Engineer: The target is ribonuclease VapC from Cyanobacteriota: MVVDSSGWIEVFTNGVQAERFLALMADESSLVVPAISIFEVFKWVLREHGEAQAIQAAAVMQRGQVVDLDSRLALAAAQLSHALQLPMADSIILATARDRQARLHTMDSDFRGIADVEWIDLIT

The starting nanobody, numbered sequentially, is: EVQLVESGGGLVQAGGSLRLSCAASGSTSGIMMMGWYRQAPGKQRVVVASILSSGRTYYSNSVKGRFTISRDNAKNTVYLQMNSLKPEDTAVYYCWLFKEGFGEYWGQGTQVTVSS

Predicted starting complex, target first:
């Protein structure tokens, strides 16, 4: 499975849906982490909470299988971005999930209705 | 700060049982998950079992059906009941705790040795 930055932030802030994402992350051997999600979470935590907390968040994320963006994956992501009208980061995350035949779990409404994506509403 | 103290490790014959305990002390509000990892000689530390604050549990495939994780919320203590132990279960077992506010904490580890 893949969790995007919205799911990671939900866990780290103990939000309403935090346990749903925590249950997915408990199986570290099945957890795929796109490197761009580490960038997004680190940047957000650094701004909102400071460097010590950002380092801790990144360390927790890196217990999963980190997947770097290579040229092959970047081309696949560019095709998804064009076809689905997704922002660059979202398309890289989705391409990474599909490359690993993994389901993407997210609270980001940009993914609503996309195949192989479990979109989780903030309220439910 | 949180401090984690493990106990209950030791030497046991294959097929035997052990019960590990881990008590959390210090700033223990907001605990979201507790668990056990293990590290065999020359191998990476891997998750064995975890328990969420809701009581929901996770077990690695290698221990499913043999190990049971439980938690006493009043004492902030997590337990690992290990049954039907095998020589492959020999490792240092670490208590782990995750709390809100990016708090990740590890115990010092307790040795479990399973002899044939």
């Amino acid at each position: 499975m893949v969790v995007d930055s919205s799911g990671w932030i939900e866990v780290f802030t103990n939000g309403v849906q935090a346990e749903r994402f925590l249950a997915l992350m408990a199986d570290e051997s099945s957890l795929v982490v796109p490197a761009i999600s580490i960038f997004e979470v680190f940047k957000w935590v650094l701004r909102e909470h400071g460097e010590a907390q950002a380092i801790q968040a990144a360390a927790v994320m890196q217990r999963g299988q980190v997947v770097d963006l290579d040229s092959r994956l970047a081309l696949a992501a560019a095709q998804l971005s064009h076809a689905l009208q997704l922002p660059m980061a979202d398309s890289i995350i989705l391409a990474t999930a599909r490359d690993r035949q993994a389901r993407l779990h997210t609270m980001d409404s940009d993914f609503r209705g996309i195949a192989d994506v479990e979109w989780i509403d903030l309220i439910t | 700060e949180v401090q984690l103290v493990e106990s209950g490790g030791g030497l046991v014959q294959a097929g035997g049982s052990l019960r590990l305990s881990c008590a959390a002390s210090g700033s223990t509000s907001g605990i979201m998950m507790m668990g056990w990892y293990r590290q065999a000689p020359g191998k990476q530390r891997v998750v064995v079992a975890s328990i969420l604050s809701s009581g929901r549990t996770y077990y690695s495939n290698s221990v499913k059906g043999r190990f049971t994780i439980s938690r006493d919320n009043a004492k902030n203590t997590v337990y690992l009941q290990m049954n039907s132990l095998k020589p492959e279960d020999t490792a240092v077992y670490y208590c782990w705790l995750f709390k809100e506010g990016f708090g990740e904490y590890w115990g010092q580890g307790t040795q479990v040795t399973v002899s044939s």

Analyst: All structures and binding outcomes here are in silico predictions, not measurements.

Engineer: What does serine in place of Leu52 in the binder's CDR2 do?

Analyst: Computed binding goes down sharply. Leu52 lies against target Glu19, Leu22 and Ala23, and the mutant has no reliable pose. Serine is probably too small and polar to cover that helical patch.

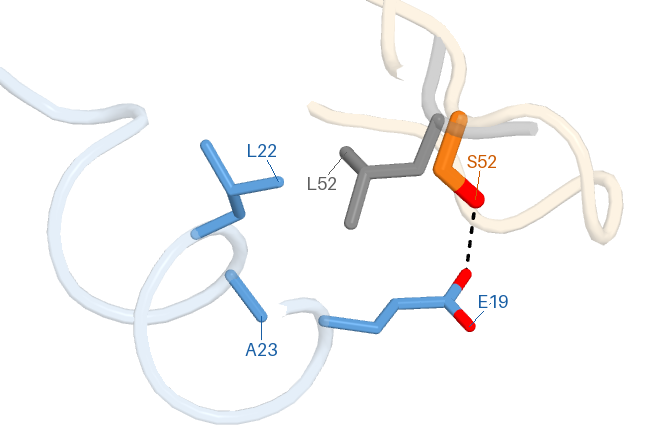
Serine (orange) in place of Leu52 (gray), with target Glu19, Leu22 and Ala23 (blue). Each close-up shows one of several predicted models, with close polar atoms joined by dashes; the text follows the consensus of the predictions, so the two can differ.

Engineer: And aspartate in place of Ser54, in the same loop?

Analyst: It comes out far behind in the prediction. Ser54 hydrogen-bonds to target Glu19, whereas aspartate brings a like charge close, probably repelling it. Binder Ser53 picks up a bond to Glu19, but binder Leu52 and Arg56 lose some packing.

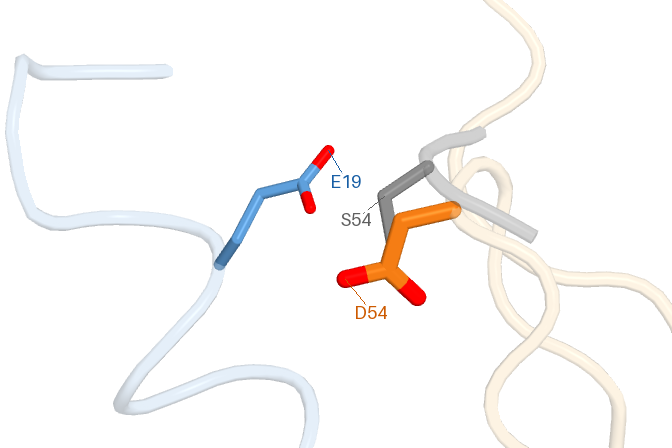
Aspartate in place of Ser54, with target Glu19.

Engineer: What about leucine in place of Met32, methionine in place of Phe102 and aspartate in place of Glu104?

Analyst: Together they are predicted to impair binding severely, leaving no dependable pose. In the parent, CDR1's Met32 touches target Asn14 and Leu22. In CDR3, Phe102 nestles among target residues including Phe12, Val45 and Ala57, and Glu104 forms a salt bridge with target Arg63. No single mutation can be blamed.

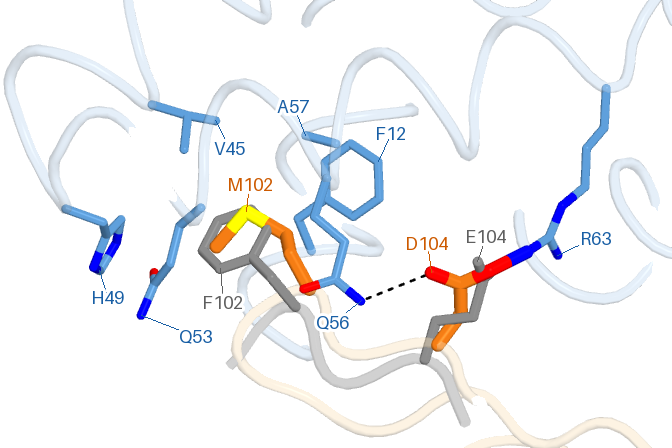
Methionine in place of Phe102 and aspartate in place of Glu104, with target Phe12, Ala57 and Arg63.

Engineer: Arginine in place of Ser50, phenylalanine in place of Leu52 and aspartate in place of Phe102?

Analyst: This mutant underperforms badly in silico and cannot be placed with confidence. CDR2's Ser50 only grazes target Ala26. Larger side chains may crowd that loop, and aspartate would put charge in Phe102's largely nonpolar site, but the effects are inseparable.

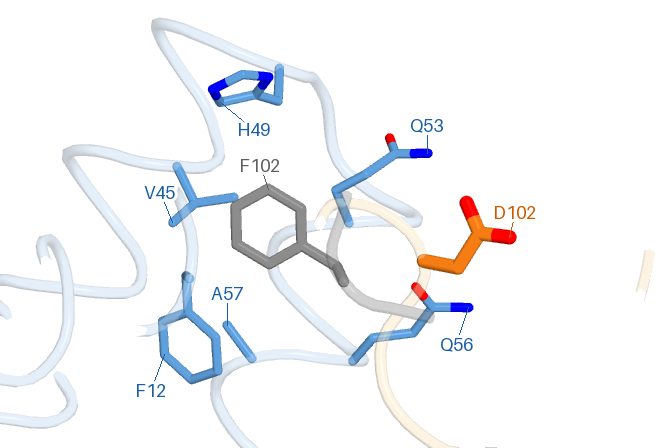
Aspartate in place of Phe102, overlaid on the parent's pose, with target Phe12, Val45 and Ala57.

Engineer: Glutamate in place of Ser50, leucine in place of Tyr58 and tyrosine in place of Phe98?

Analyst: Computed binding drops steeply, and the pose is uncertain. In the parent, CDR2's Tyr58 rests on target Ala26 and Asp27, hydrogen-bonding to the latter, while CDR3's Phe98 meets target Val11 and Phe12. A lost ring, a buried hydroxyl or an acid near Asp27 could each contribute.

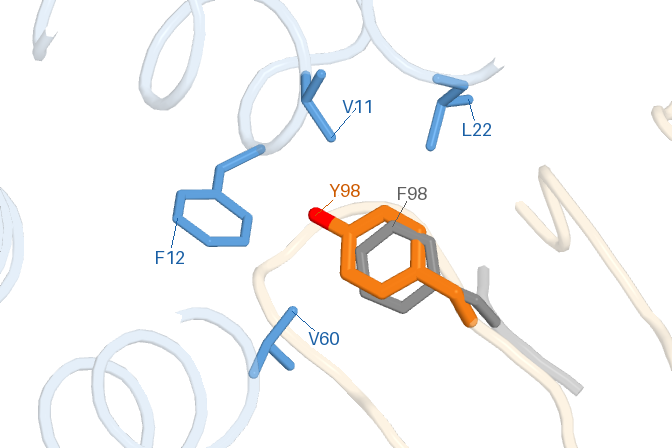
Tyrosine in place of Phe98, with target Val11, Phe12, Leu22 and Val60.

Engineer: How about alanine in place of Met33, asparagine in place of Ser54 and leucine in place of Glu100?

Analyst: They fall well behind the parent in the prediction. The original side chains touch target Leu22, bond to target Glu19 and bond to target Asn14, respectively. Without a trustworthy pose, it is unclear which change matters.

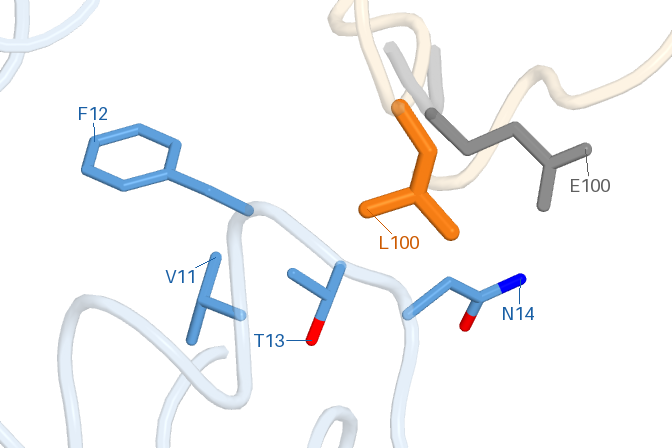
Leucine in place of Glu100, overlaid on the parent's pose, with target Val11 through Asn14.

Engineer: Tryptophan in place of Leu52, alanine in place of Ser54 and tyrosine in place of Phe102?

Analyst: The combination is predicted to diminish binding greatly, and no convincing pose emerges. Alanine lacks the hydroxyl that bonds to target Glu19, and the larger aromatics may fit poorly.

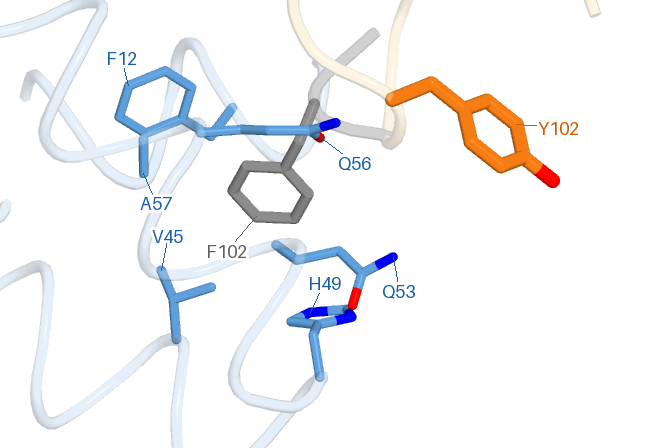
Tyrosine in place of Phe102, overlaid on the parent's pose, with target Phe12, Val45 and His49.

Engineer: What does isoleucine in place of Tyr58 do alone?

Analyst: Computed binding goes down. Isoleucine touches target Ala23 and Ala26 but gives up both the packing and the hydrogen bond with Asp27, suggesting it lacks the ring's reach. Binder Trp96 also leaves target Arg63.

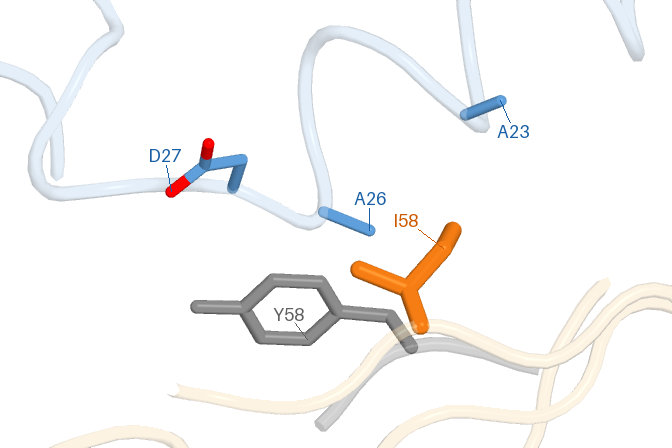
Isoleucine in place of Tyr58, with target Ala23, Ala26 and Asp27.

Engineer: And tryptophan in place of Phe102?

Analyst: It underperforms by a wide margin in silico. Tryptophan keeps target Phe12 and Ala57 but loses Val45, His49, Gln53 and Gln56. The larger ring apparently cannot settle into the same pocket.

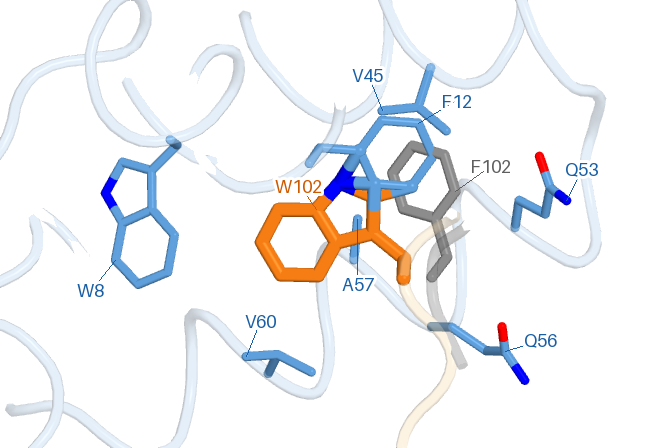
Tryptophan in place of Phe102, with target Trp8, Phe12, Val45 and Ala57.

Engineer: Isoleucine in place of Thr28, in CDR1?

Analyst: Computed binding is about unchanged, so the parent stays. Neither side chain makes lasting contact with the target, although binder Met32 now touches target Val11.

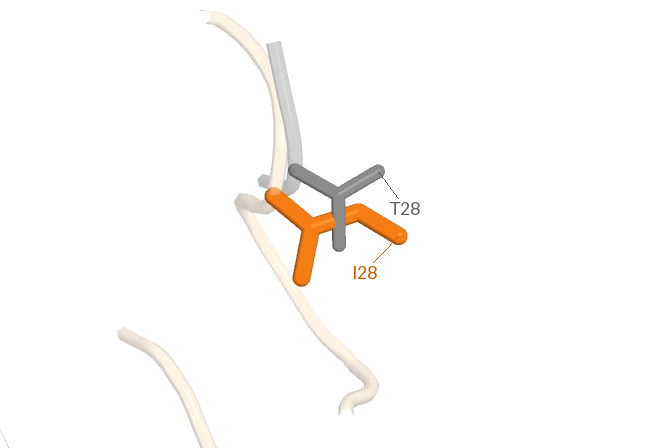
Isoleucine in place of Thr28, with no target residue close enough to show.

Engineer: Histidine in place of Tyr58?

Analyst: That is predicted to impair binding. Histidine still lies on target Ala26 and Asp27 but loses the hydrogen bond. That loss or the smaller, more polar ring could be responsible, and new contacts elsewhere with target Val60 and Arg63 do not compensate.

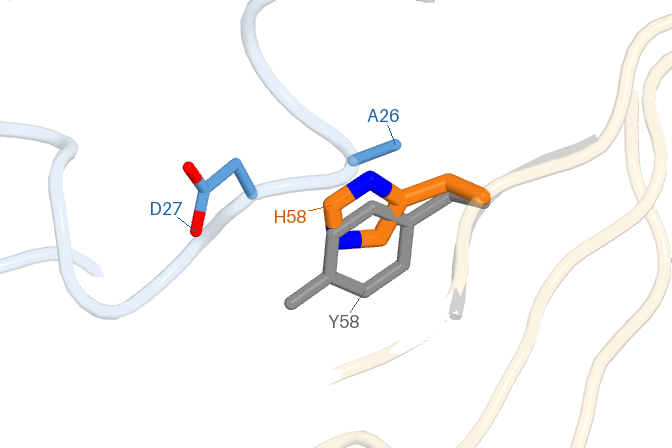
Histidine in place of Tyr58, with target Ala26 and Asp27.

Engineer: What about isoleucine in place of Thr28, glutamine in place of Met32 and phenylalanine in place of Tyr58?

Analyst: This mutant comes out ahead in the prediction and becomes the parent. Gln32 keeps methionine's packing and adds hydrogen bonds to target Asn14 and the backbone of Val11. Phe58 covers target Ala26 and Asp27 without a hydrogen bond, and Ile28 stays off the interface. Glutamine's amide is a plausible cause, though it is not isolated.

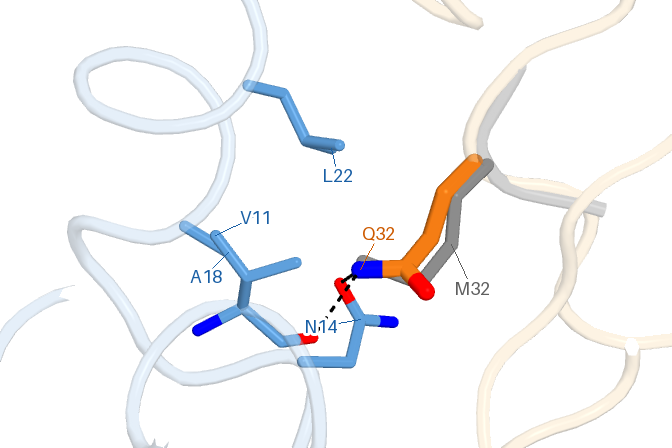
Glutamine in place of Met32, with target Val11, Asn14, Ala18 and Leu22.

Engineer: Glutamate in place of Met34?

Analyst: It ties with the parent in silico and is not kept. Neither residue at this CDR1 position steadily engages the target.

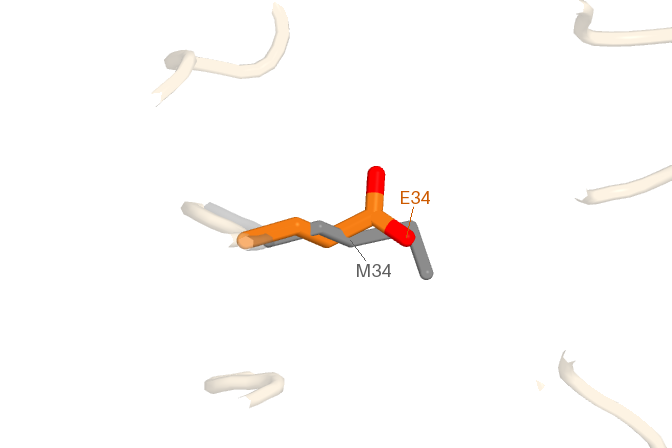
Glutamate in place of Met34, with no target residue close enough to show.

Engineer: Threonine in place of Phe102?

Analyst: Computed binding goes far down. Threonine retains target Phe12 and Ala57 and hydrogen-bonds to Gln53, but loses Val45, His49 and the backbone bond to Gln56. Polar bonds seem a poor substitute for a ring that fills the pocket.

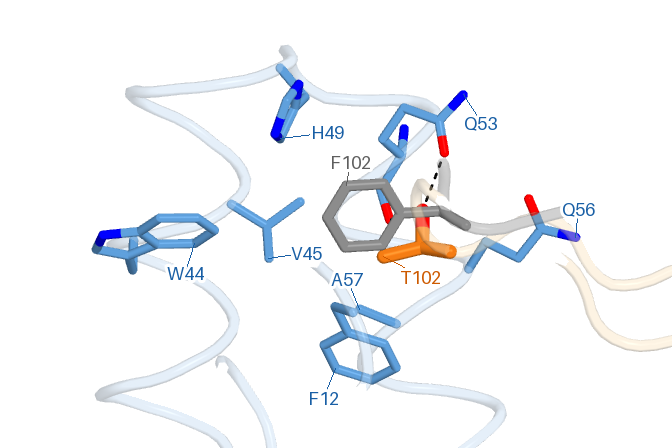
Threonine in place of Phe102, with target Phe12, Val45, Gln53 and Ala57.

Engineer: Glutamine in place of Gly103, in CDR3?

Analyst: It is predicted to boost binding greatly, and this mutant becomes the parent. Glycine only brushes target Gln56, and glutamine has no stable target contact. However, binder Gly101 gains a backbone-to-backbone bond with target Phe12, and binder Phe102 reaches target Trp8 and Val11 while leaving Val45. Binder Phe98 loses target Phe12, and binder Glu100 loses its bond to target Asn14. Replacing a flexible glycine may favor a loop shape that fits better overall.

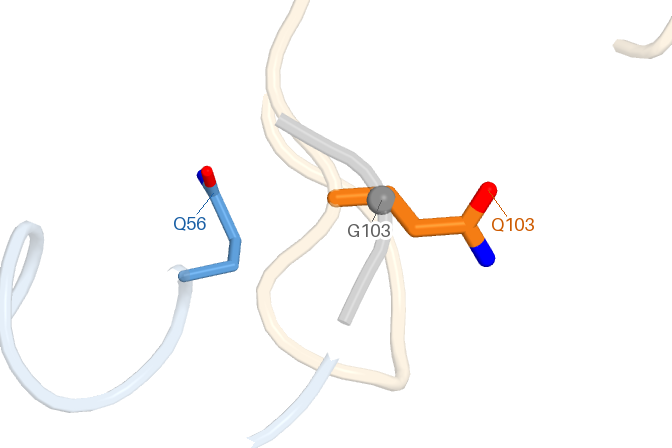
Glutamine in place of Gly103, with target Gln56.

Engineer: What happens with tyrosine back in place of Phe58?

Analyst: Computed binding holds level, so Phe58 stays. The hydrogen bond to target Asp27 returns with the same packing, suggesting that the six-membered ring matters more than the hydroxyl.

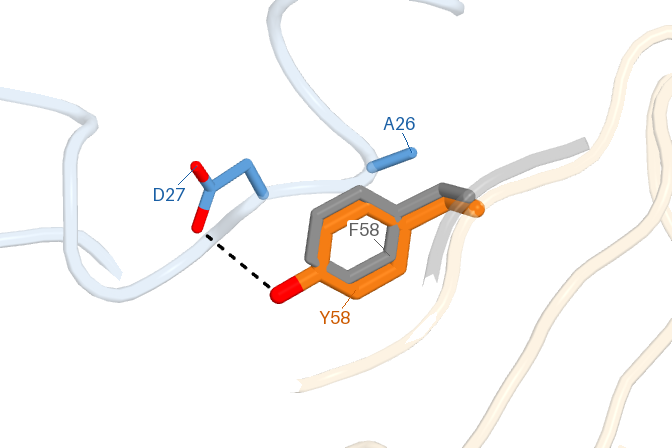
Tyrosine in place of Phe58, with target Ala26 and Asp27.

Engineer: Proline in place of Leu52?

Analyst: It comes out behind in the prediction. Proline loses leucine's contacts with target Glu19, Leu22 and Ala23, and binder Arg56 also leaves Ala23. As with serine, a shorter side chain probably leaves this patch uncovered.

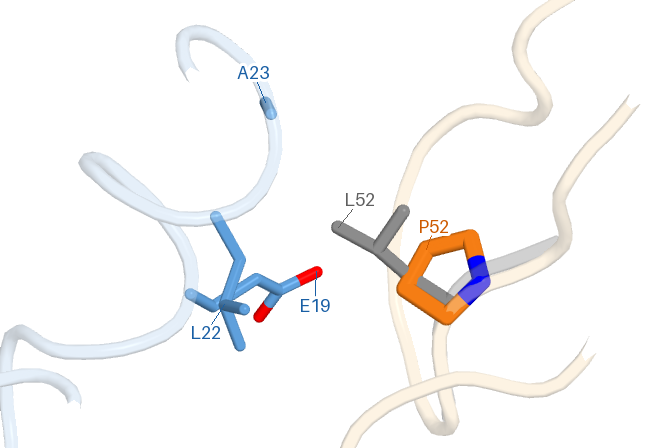
Proline in place of Leu52, with target Glu19, Leu22 and Ala23.

Engineer: Methionine in place of Gln32, proline in place of Leu52 and leucine in place of Glu100?

Analyst: This mutant underperforms heavily in silico, with no reliable pose. Methionine cannot make glutamine's hydrogen bonds, and leucine replaces an acid lying against target Asn14. Proline alone costs less, so the other mutations probably add to the damage.

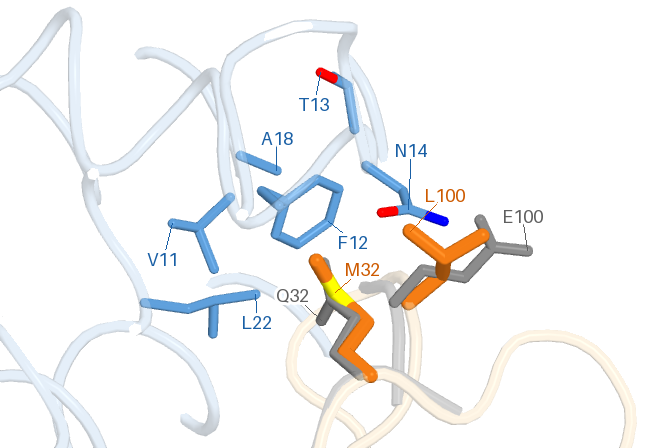
Methionine in place of Gln32 and leucine in place of Glu100, overlaid on the parent's pose, with target Val11, Asn14 and Leu22.

Engineer: Which design is best overall?

Analyst: The one carrying Ile28, Gln32, Phe58 and Gln103, which far outperforms the start in silico and has a confidently predicted interface: EVQLVESGGGLVQAGGSLRLSCAASGSISGIQMMGWYRQAPGKQRVVVASILSSGRTFYSNSVKGRFTISRDNAKNTVYLQMNSLKPEDTAVYYCWLFKEGFQEYWGQGTQVTVSS

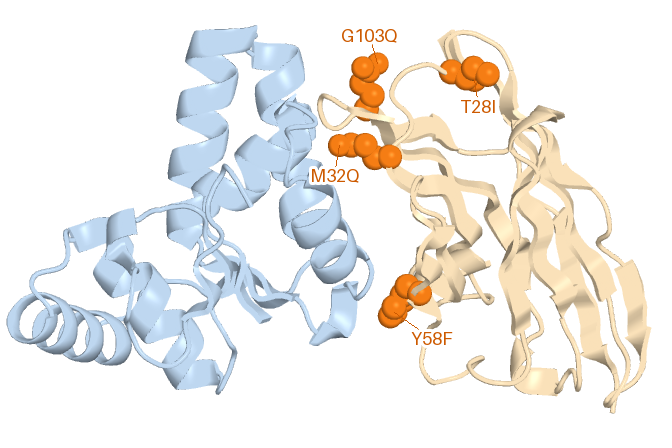
The final complex, with the target pale blue, the binder pale orange and side chains that differ from the start as orange spheres.

Engineer: So what does this target want from a binder?

Analyst: The predictions favor closely fitted nonpolar side chains: phenylalanine at binder position 102 against target Trp8, Val11, Phe12, Ala57 and Val60; leucine at 52 against target Glu19, Leu22 and Ala23; and phenylalanine or tyrosine at 58 over target Ala26 and Asp27.

Around these, they favor serine at 54 to bond with target Glu19, probably glutamine at 32 for target Val11 and Asn14, and glutamine at 103, apparently to shape CDR3. The best design also keeps the packing of its Met33 and Phe98 and the salt bridge from its Glu104 to target Arg63, though none is tested alone.

The predictions argue against an acid beside target Glu19, a shorter side chain at binder position 52, isoleucine or histidine at 58, and bulkier or smaller polar replacements at 102.